Changing an antibody against a Dokdonia biotin/lipoyl-containing protein

The surface this antibody Fv covers on the biotin/lipoyl-containing protein from Dokdonia is made mostly of strands. Acidic side chains lie among hydrophobic ones, bordered by an asparagine-bearing turn and a loop with prolines and a methionine.

The target sequence, possibly one domain of the protein: MSSPNIITFKCPPGMNADDSVTVDKLTITLNQKVKKGQLLAILSSGNYEVEITAESDGIITELLIEEDQILHRNDIMWKIKTINIAN

The starting antibody: VH: QVQLVQSGAEVKKPGASVKVSCKASGYTFTYQAIHWVRQAPGQGLEWMGTIKLVTGKANYAQKFQGRVSMTRDTSTSTVYMELSSLRYEDTAVYYCARLRAYLPSSSDGHIKEFIDYWGQGTLVTVSS VL: QSVLTQPASVSGSPGQSITISCTGTSSDVFRYNYVSWYQQHPGKAPKLMIYEFSKRPSGVSSRFSGSKSGNTASLTISGLQAEDEADYYCFSQISSTTDVFGGGTKLTVL

Here is the predicted structure of the unmutated complex.
């Protein structure tokens, strides 16, 4: 059994520190298994649609946002329990 | 392969409107915003506005506010730019362009952006 | 408000290096981040040459490089060749909802 750890993903800054970020699309649900590179959300910031993808395999253990929600820098969005294959 | 294919050249009279289409292929249409950029003969590139394709919301350059409308049709992967109340100075080549934006891995969380693909351009001529 | 200012023209001989500047105020460049550079040959759509001030997309010659110092971004072309003769534009945003191109620089290869 791998040794999991928990990765917390926080809302990045917008175009500048004062801009808010909108959740345009949320492609995950709580307890969903995700793979590295899988699309998790599309965030809107200024003129941009920003793709957010998983950096590792894991399971969504907390999902703290919903579509159309307005976020600010450092708002916690989700947590992923990763699966490390030690050795 | 990513392609942006625009509608053909148009000739319009002053006071009319023009609607230019831009059909995207080779990628998931709604994942990147589209810029519209024009270029009058002998002149530089001029940003007109940007449409975000998940929501259909657009931001327009102040110069075109009230005369420009940008829409999209997700079922055909097509973006439209409509410019109304045409004047002689609106004679230009009109480009659609894909705005790539991504979150770099890890450290500072700053969003990175650039235009990676351009349509072939649509000449709109305004003459009496 | 300041826009992105480029020289109207630059020239160089084959084999030389040339640099094209793109100057904005510090607040414009810093506030809305990165500068990208586009090459346009006559009658053609622009092509991305440099993004994030200094990164080169796949398929762009290593003769093209970019840099930043303060509120000035620079595009440098080394080993100048005839096909480099084109117009060059810098691009950045000036607010969260507004983008701008520099005025463009005509590069002549003599």
């Amino acid at each position: 059994m791998s040794s999991p750890n928990i990765i917390t993903f926080k809302c990045p800054p917008g175009m500048n520190a004062d801009d808010s970020v909108t959740v345009d699309k949320l492609t995950i649900t709580l307890n969903q298994k995700v793979k590295k590179g899988q699309l998790l959300a599309i965030l809107s910031s200024g003129n941009y649609e920003v793709e957010i993808t998983a950096e590792s395999d894991g399971i969504i253990t907390e999902l703290l946002i919903e579509e159309d929600q307005i976020l600010h820098r450092n708002d916690i969005m989700w947590k992923i329990k990763t699966i490390n294959i030690a050795n | 392969q990513v392609q942006l294919v625009q509608s053909g050249a148009e000739v319009k009279k002053p006071g009319a409107s023009v609607k230019v289409s831009c059909k995207a292929s080779g990628y998931t249409f709604t994942y990147q915003a589209i810029h519209w950029v024009r270029q009058a003969p002998g002149q530089g590139l001029e940003w007109m506005g940007t449409i975000k394709l998940v929501t259909g919301k657009a931001n327009y350059a102040q110069k075109f506010q009230g005369r420009v409308s940008m829409t999209r049709d997700t079922s055909t992967s097509t973006v439209y730019m409509e410019l109304s109340s045409l004047r002689y100075e609106d004679t230009a080549v009109y480009y659609c362009a894909r705005l790539r934006a991504y979150l770099p891995s890890s450290s500072d969380g700053h969003i990175k952006e650039f235009i990676d693909y351009w349509g072939q351009g649509t000449l709109v001529t305004v003459s009496s | 408000q300041s826009v992105l200012t480029q020289p109207a023209s630059v020239s160089g001989s084959p084999g030389q290096s040339i640099t094209i500047s793109c100057t904005g105020t510090s607040s414009d460049v810093f506030r809305y981040n990165y500068v990208s550079w586009y090459q346009q040959h006559p009658g053609k759509a622009p092509k991305l040459m440099i993004y994030e001030f200094s990164k080169r997309p796949s398929g762009v010659s290593s003769r093209f490089s970019g840099s930043k110092s303060g509120n000035t971004a620079s595009l440098t072309i080394s080993g100048l060749q005839a096909e480099d003769e084109a117009d060059y534009y810098c691009f950045s945003q000036i607010s969260s909802t507004t983008d701008v191109f520099g005025g463009g620089t005509k590069l002549t290869v003599l």

Every structure and outcome here is computed, and none has been measured. Antibody residues carry H: for the heavy chain or L: for the light, while target residues have no prefix. Numbering is sequential along each chain and follows no antibody scheme.

1. What do H:Leu53Thr and H:Glu113Ala do to the starting antibody? The leucine's backbone hydrogen-bonds to Glu49, and the glutamate rests against Tyr48. The pair is predicted to improve binding, and this becomes the working design. H:Thr53 keeps the backbone bond and adds a side-chain bond to Glu49, while H:Ala113 still meets Tyr48. Either the new hydroxyl or the removal of negative charge near an acidic surface could be responsible.

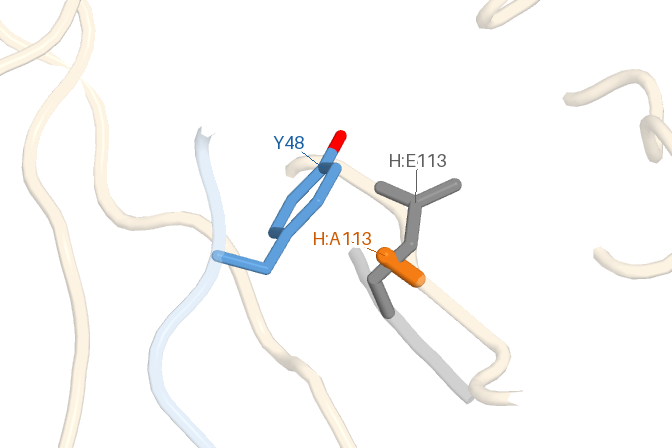
H:Glu113Ala beside Tyr48, with the old side chain gray, the new one orange and target residues blue. Throughout, dashed lines are the polar contacts of just the one model drawn; the discussion ignores those that don't recur across predictions.

2. Suppose we make H:Thr50Arg and H:Leu99Asp, replacing residues that lie against Asn47 and Tyr48 respectively: what follows? The design ranks far lower and is set aside. The model cannot place the antibody reliably, so there are no new contacts to read. Two charges pressed against the target's turn may be hard to accommodate.

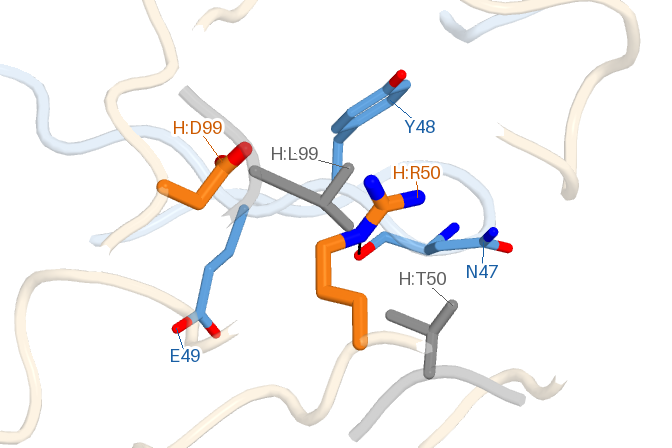
H:Thr50Arg and H:Leu99Asp with Asn47, Tyr48 and Glu49.

3. How about H:Thr55Arg with L:Gln93Pro? The threonine, in CDR-H2, touches Asp24, and the glutamine, in CDR-L3, sits against Met15 and Tyr48. Together they are expected to enhance affinity, and both join the working design. H:Arg55 forms salt bridges with Asp24 and Asp68 and hydrogen-bonds to the backbone of Val23 and Asp24. The proline retains Met15. A long cation reaching two carboxylates is the likeliest explanation, though the proline may contribute.

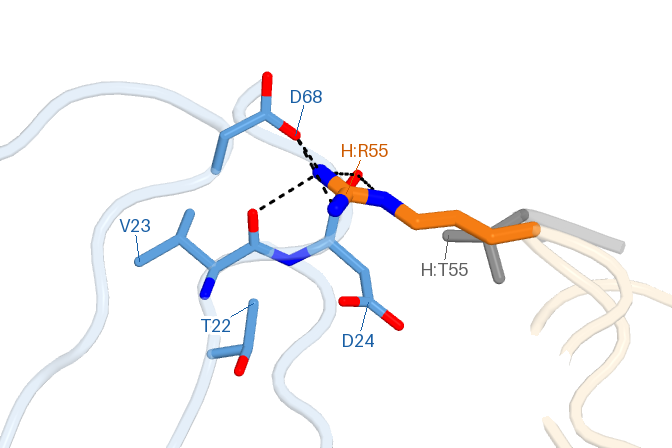
H:Thr55Arg with Thr22, Val23, Asp24 and Asp68.

4. What comes of combining H:Thr30Val, H:Thr50Glu, H:Val54Pro and L:Tyr32Asn? H:Thr30 grazes Ile42 and Glu49, H:Thr50 meets Asn47, and L:Tyr32 brushes the Met15 loop. H:Val54 contacts Asp24, Ile42 and Glu49, bonding to the last through its backbone. The calculation strongly disfavors the set, so we drop it. The antibody shifts, and positions H:53 and H:54 lose their hydrogen bonds to Glu49. Proline has no backbone NH to donate, which makes it a suspect among the four.

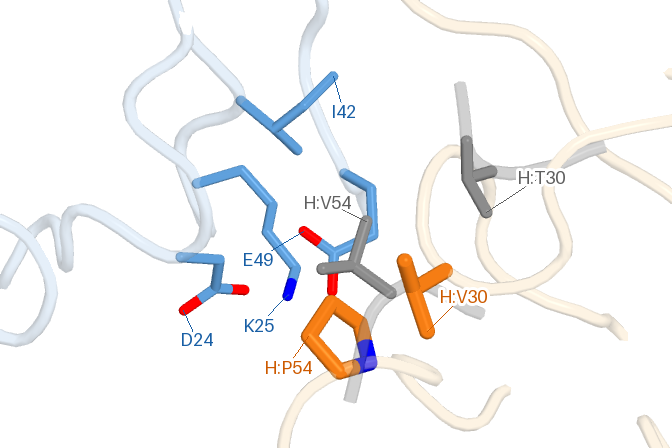
H:Val54Pro and H:Thr30Val with Asp24, Lys25, Ile42 and Glu49.

5. Where do L:Ile94Ala and L:Thr97Asn take us? The isoleucine has no lasting target contact, whereas the threonine lies on Gly46 and bonds through its backbone to Asn47. This design ranks lower and is not kept. L:Asn97 only skims those two residues, and L:Ala94 just reaches Met15. A looser hold on the turn probably matters, as may two backbone-directed bonds lost between CDR-H3 and the Pro13 loop.

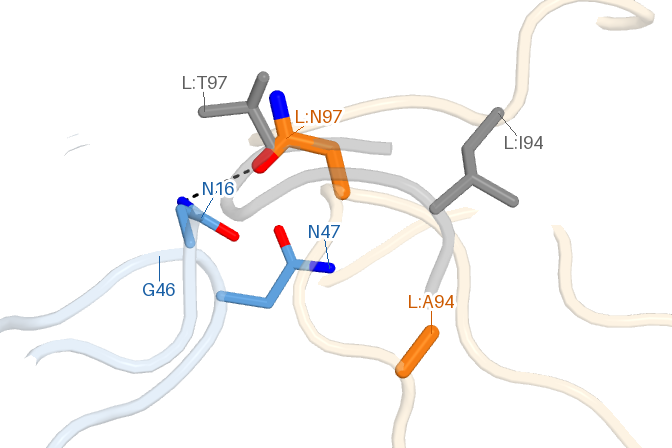
L:Thr97Asn and L:Ile94Ala with Asn16, Gly46 and Asn47.

6. What is the effect of H:Tyr31His and H:Leu103Val? The tyrosine covers Leu39, Ile42 and Glu51, and the leucine touches Pro12 and Ile52. Predicted binding is about the same, and the working design stays. Histidine keeps the tyrosine's partners and hydrogen-bonds to Glu51, but H:Gln32 and H:Arg100 let go of that glutamate, and valine loses Ile52. Gains and losses appear to cancel.

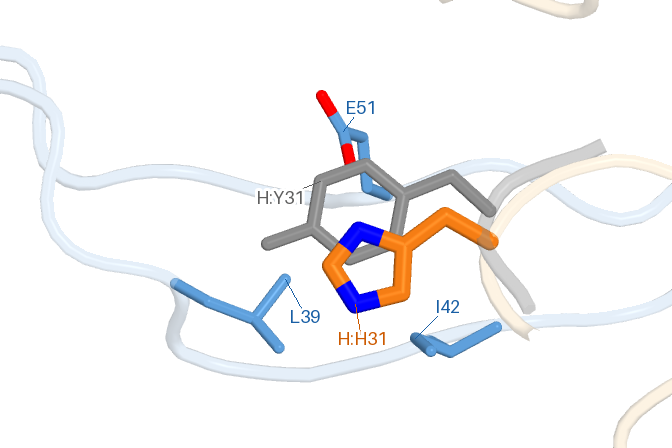
H:Tyr31His with Leu39, Ile42 and Glu51.

7. Now take H:Asp108Met and L:Tyr32Gly, at positions that only brush Pro13 and the stretch from Met15 to Ala17, respectively: what happens? The changes are predicted to diminish binding and are discarded. Neither new residue holds the target, and hydrogen bonds vanish from H:His110 to Gly14, H:Ile111 to Pro13 and L:Ser96 to Asn47. Residues at the rim may help position neighbors that make the firmer contacts.

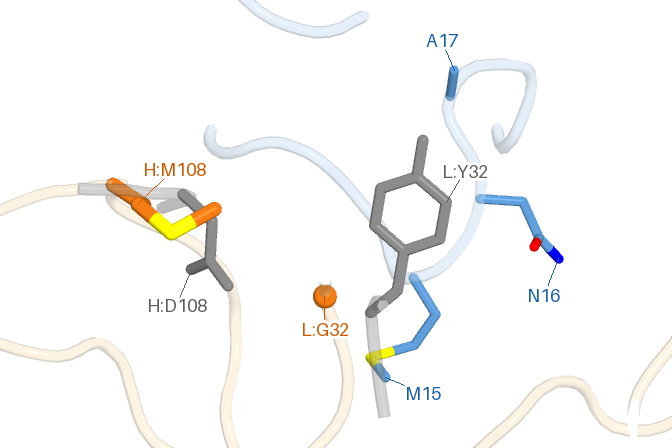
L:Tyr32Gly and H:Asp108Met with Met15, Asn16 and Ala17.

8. How does the antibody fare with H:Lys52Gln, H:Arg100Ala, H:Asp108Trp and L:Ser95Tyr? The lysine lies along Ser44, Gly46, Asn47 and Glu49, and the arginine pairs with Glu51. The aspartate and serine lightly touch Pro13 and Asn16. The set is expected to reduce affinity sharply and is left behind. Glutamine keeps Glu49 and a bond to the Gly46 backbone but covers less of the turn. The Glu51 salt bridge disappears, and the new aromatic rings find little to touch. Removing two positive charges from an acidic interface is a plausible cause.

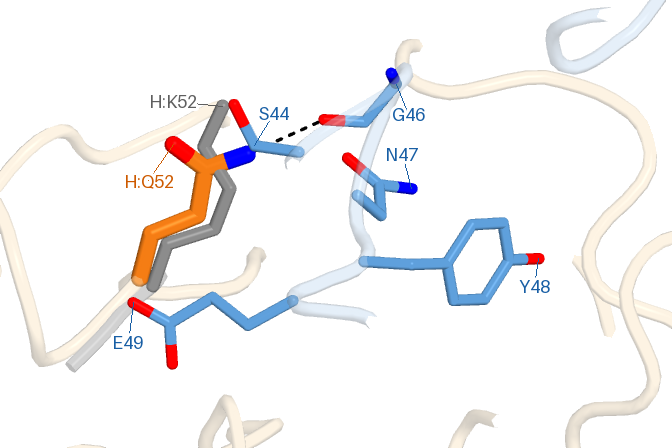
H:Lys52Gln with Ser44 and the stretch from Gly46 to Glu49.

9. And what of H:Thr50Arg, H:Lys52Asn, H:Gly109Ala and L:Pro93Phe? The threonine and lysine sit at the Asn47 turn, the glycine grazes Pro12 and Pro13, and the proline meets Met15. The design ranks much lower, leaving the working design intact. Arginine and phenylalanine both reach Asn47, but H:Asn52 retains only Glu49, and the antibody moves, pulling H:Val54 off Ile42 and Glu49. Crowding at the turn and the missing lysine could each be to blame.

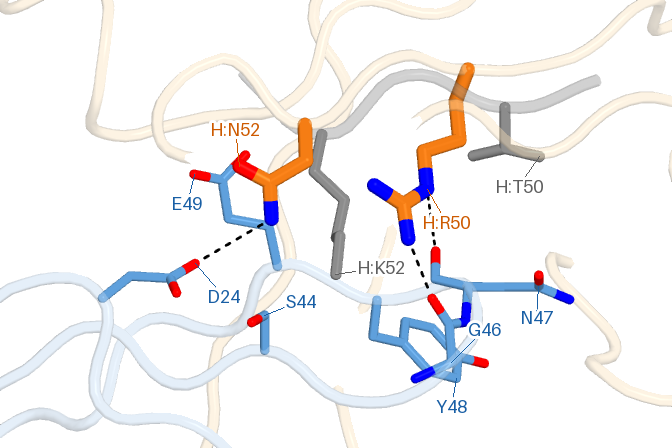
H:Lys52Asn and H:Thr50Arg with Asp24, Ser44 and Gly46 through Glu49.

10. What results from H:Val54Leu, H:Arg100Asn, H:Leu103Val and H:Gly109Pro? The valine contacts Asp24, Ile42 and Glu49, and the arginine pairs with Glu51. The leucine touches Pro12 and Ile52, and the glycine skims Pro12 and Pro13. The combination is predicted to boost binding, and all four enter the working design. The salt bridge goes, but H:Ala101 and H:Val103 now form backbone-to-backbone bonds with Glu51, and H:Val103 also reaches Phe9. H:Leu54 preserves the backbone bond to Glu49. Proline, hardly in contact itself, may stiffen CDR-H3 against the strand. Since H:Leu103Val brought no net gain in design 6, context probably matters.

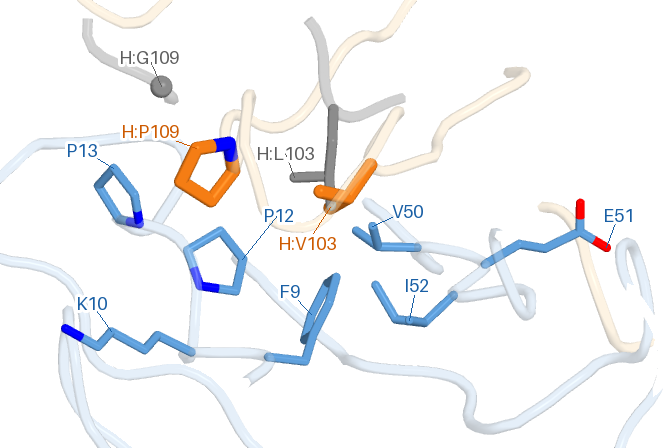
H:Leu103Val and H:Gly109Pro with Phe9, Lys10, Pro12, Pro13 and Val50 through Ile52.

11. What if we try H:Tyr31His here, along with H:Asn100Arg? The tyrosine now spans Lys25, Leu39, Ile42 and Glu51, while the asparagine has no persistent partner. The ranking hardly moves, and neither change is adopted. Histidine keeps only Ile42, arginine does not recover its salt bridge, and H:Val103 loses its bond to Glu51. The contacts do not explain why these losses cost so little.

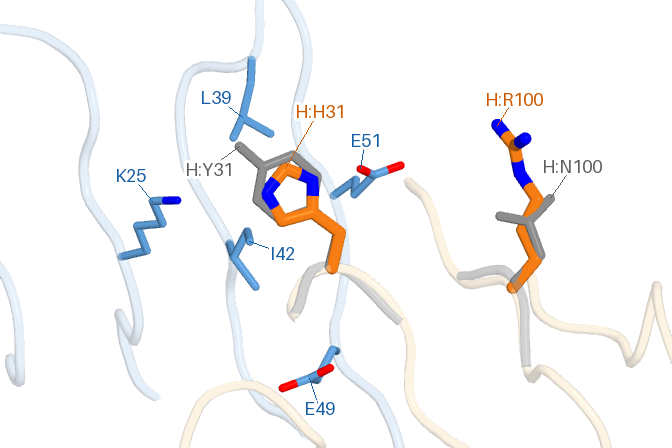
H:Tyr31His and H:Asn100Arg with Lys25, Leu39, Ile42, Glu49 and Glu51.

12. What do H:Pro104Ser and H:Lys112Val do, given that neither original residue stays in contact with the target? They are disfavored by the calculation and go no further. The replacements make no stable contact either, yet H:Val103 and H:Ser106 leave Phe9, and the H:Val103 bond to Glu51 breaks. The effect seems indirect, perhaps through the shape of CDR-H3.

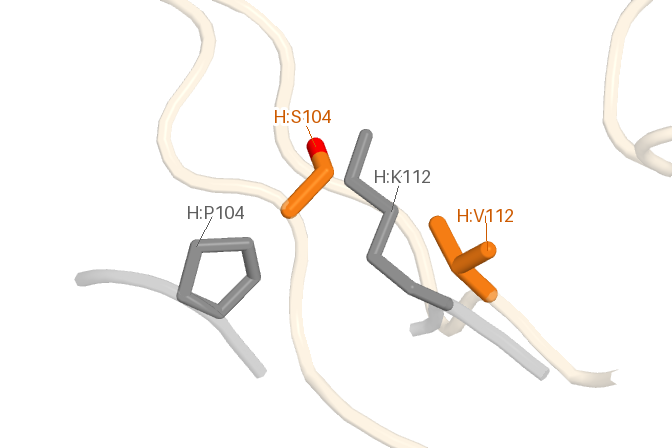
H:Pro104Ser and H:Lys112Val, with the old antibody laid onto the new pose and no target residue near enough to draw.

13. How do H:Leu54Lys and H:Ile111Glu play out? The leucine rests on Asp24 and Ile42 and bonds to Glu49 through its backbone. The isoleucine nestles among Pro12, Met15 and Val50. The pair is predicted to impair binding severely and is rejected. No trustworthy arrangement of the complex emerges. Burying a carboxylate among three hydrophobic side chains would be costly, though the lysine's share is unknown.

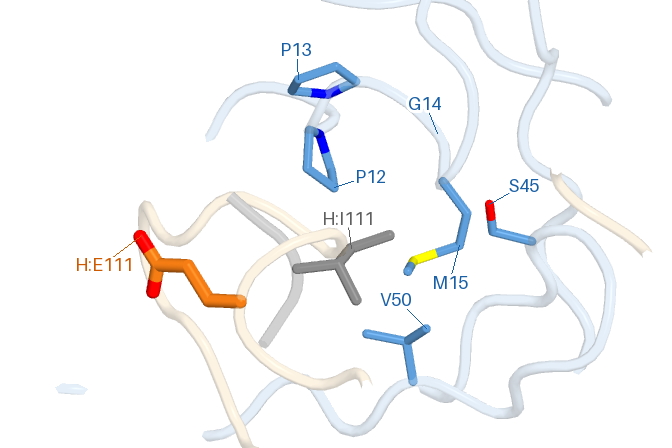
H:Ile111Glu, laid onto the earlier design's pose, with Pro12 through Met15, Ser45 and Val50.

14. What happens with H:Thr53Ser and H:Arg55Ser? The threonine holds Glu49 by both backbone and side chain, and the arginine bridges Asp24 and Asp68. These changes are expected to reduce affinity, so the working design stands. Both serines bond to Glu49 through their backbones only, and the salt bridges are gone. This fits the gains in designs 1 and 3, and suggests that a hydroxyl at H:53 is not enough by itself.

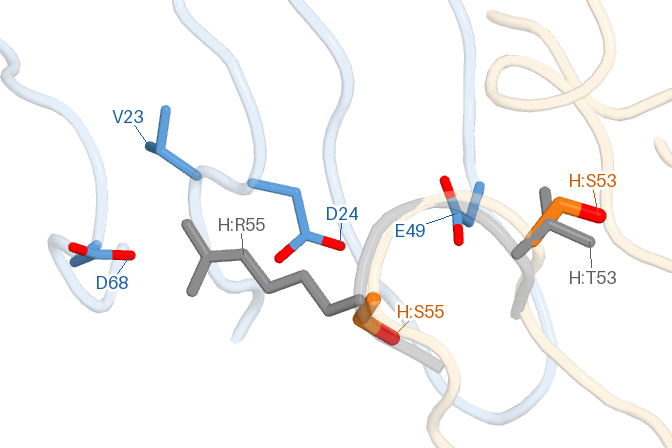
H:Arg55Ser and H:Thr53Ser with Val23, Asp24, Glu49 and Asp68.

15. What should we expect from H:Tyr31Phe, H:Leu99Arg, H:Pro109Asp and L:Tyr32Phe? H:Tyr31 spans Lys25, Leu39, Ile42 and Glu51, H:Leu99 lies against Tyr48, and H:Pro109 brushes Lys10, Pro12 and Pro13. L:Tyr32 now sits on Pro13 and hydrogen-bonds to Arg73. The design ranks lower and is not carried forward. Arginine keeps Tyr48 and gains a bond to the Asn47 backbone, but H:Phe31 loses Lys25 and H:Asp109 loses touch with the target. L:Phe32, lacking a hydroxyl, gives up Arg73 and moves to Met15 and Asn16. Several small losses may add up.

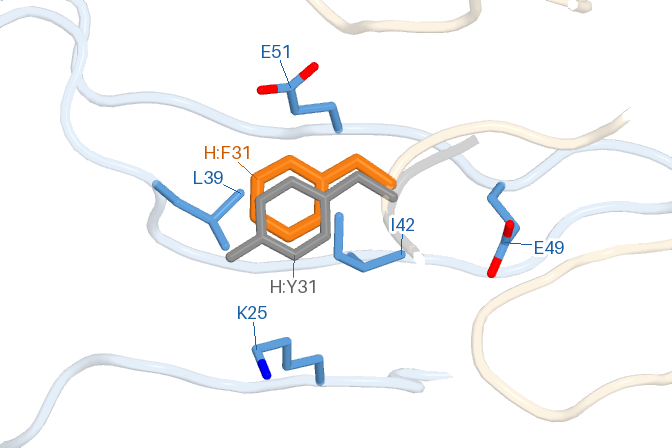
H:Tyr31Phe with Lys25, Leu39, Ile42, Glu49 and Glu51.

The best overall is design 10, which also carries the changes from designs 1 and 3. It ranks far higher than the start, and its interface is predicted with confidence.

Its sequence: VH: QVQLVQSGAEVKKPGASVKVSCKASGYTFTYQAIHWVRQAPGQGLEWMGTIKTLRGKANYAQKFQGRVSMTRDTSTSTVYMELSSLRYEDTAVYYCARLNAYVPSSSDPHIKAFIDYWGQGTLVTVSS VL: QSVLTQPASVSGSPGQSITISCTGTSSDVFRYNYVSWYQQHPGKAPKLMIYEFSKRPSGVSSRFSGSKSGNTASLTISGLQAEDEADYYCFSPISSTTDVFGGGTKLTVL

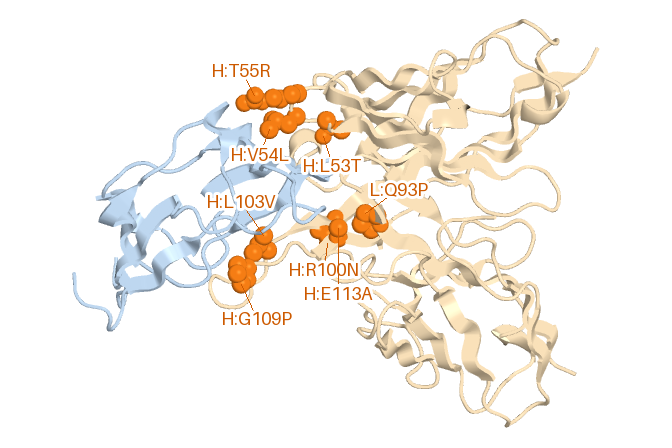
The whole final complex, target pale blue and antibody pale orange, with side chains that differ from the start as orange spheres.

So what does this target want? Because the changes came in groups, each preference is an inference. On the acidic side, the predictions favor arginine at H:55 for Asp24 and Asp68, threonine at H:53 for Glu49, and an aliphatic residue at H:54 that covers Ile42 and keeps its backbone bond to Glu49. Around the Asn47 turn they favor lysine at H:52 and a compact threonine at H:50, with L:Ser96, L:Thr97 and L:Asp99 supplying hydrogen bonds.

The nonpolar patch of Phe9, Pro12, Met15, Tyr48, Val50 and Ile52 suits hydrophobic side chains at H:99, H:101, H:103, H:111, H:113 and L:93. The favored CDR-H3 pairs its backbone with Glu51, bonds to Glu55 through H:Ser106, and has prolines at H:104 and H:109. At the edges, tyrosine at L:32 reaches Arg73, while H:31 appears to accept tyrosine or histidine.

The predictions argue against charge at H:50, H:99 or H:111, proline at H:54, shorter neutral residues at H:52 or H:55, and treating loop residues as expendable just because they make little contact.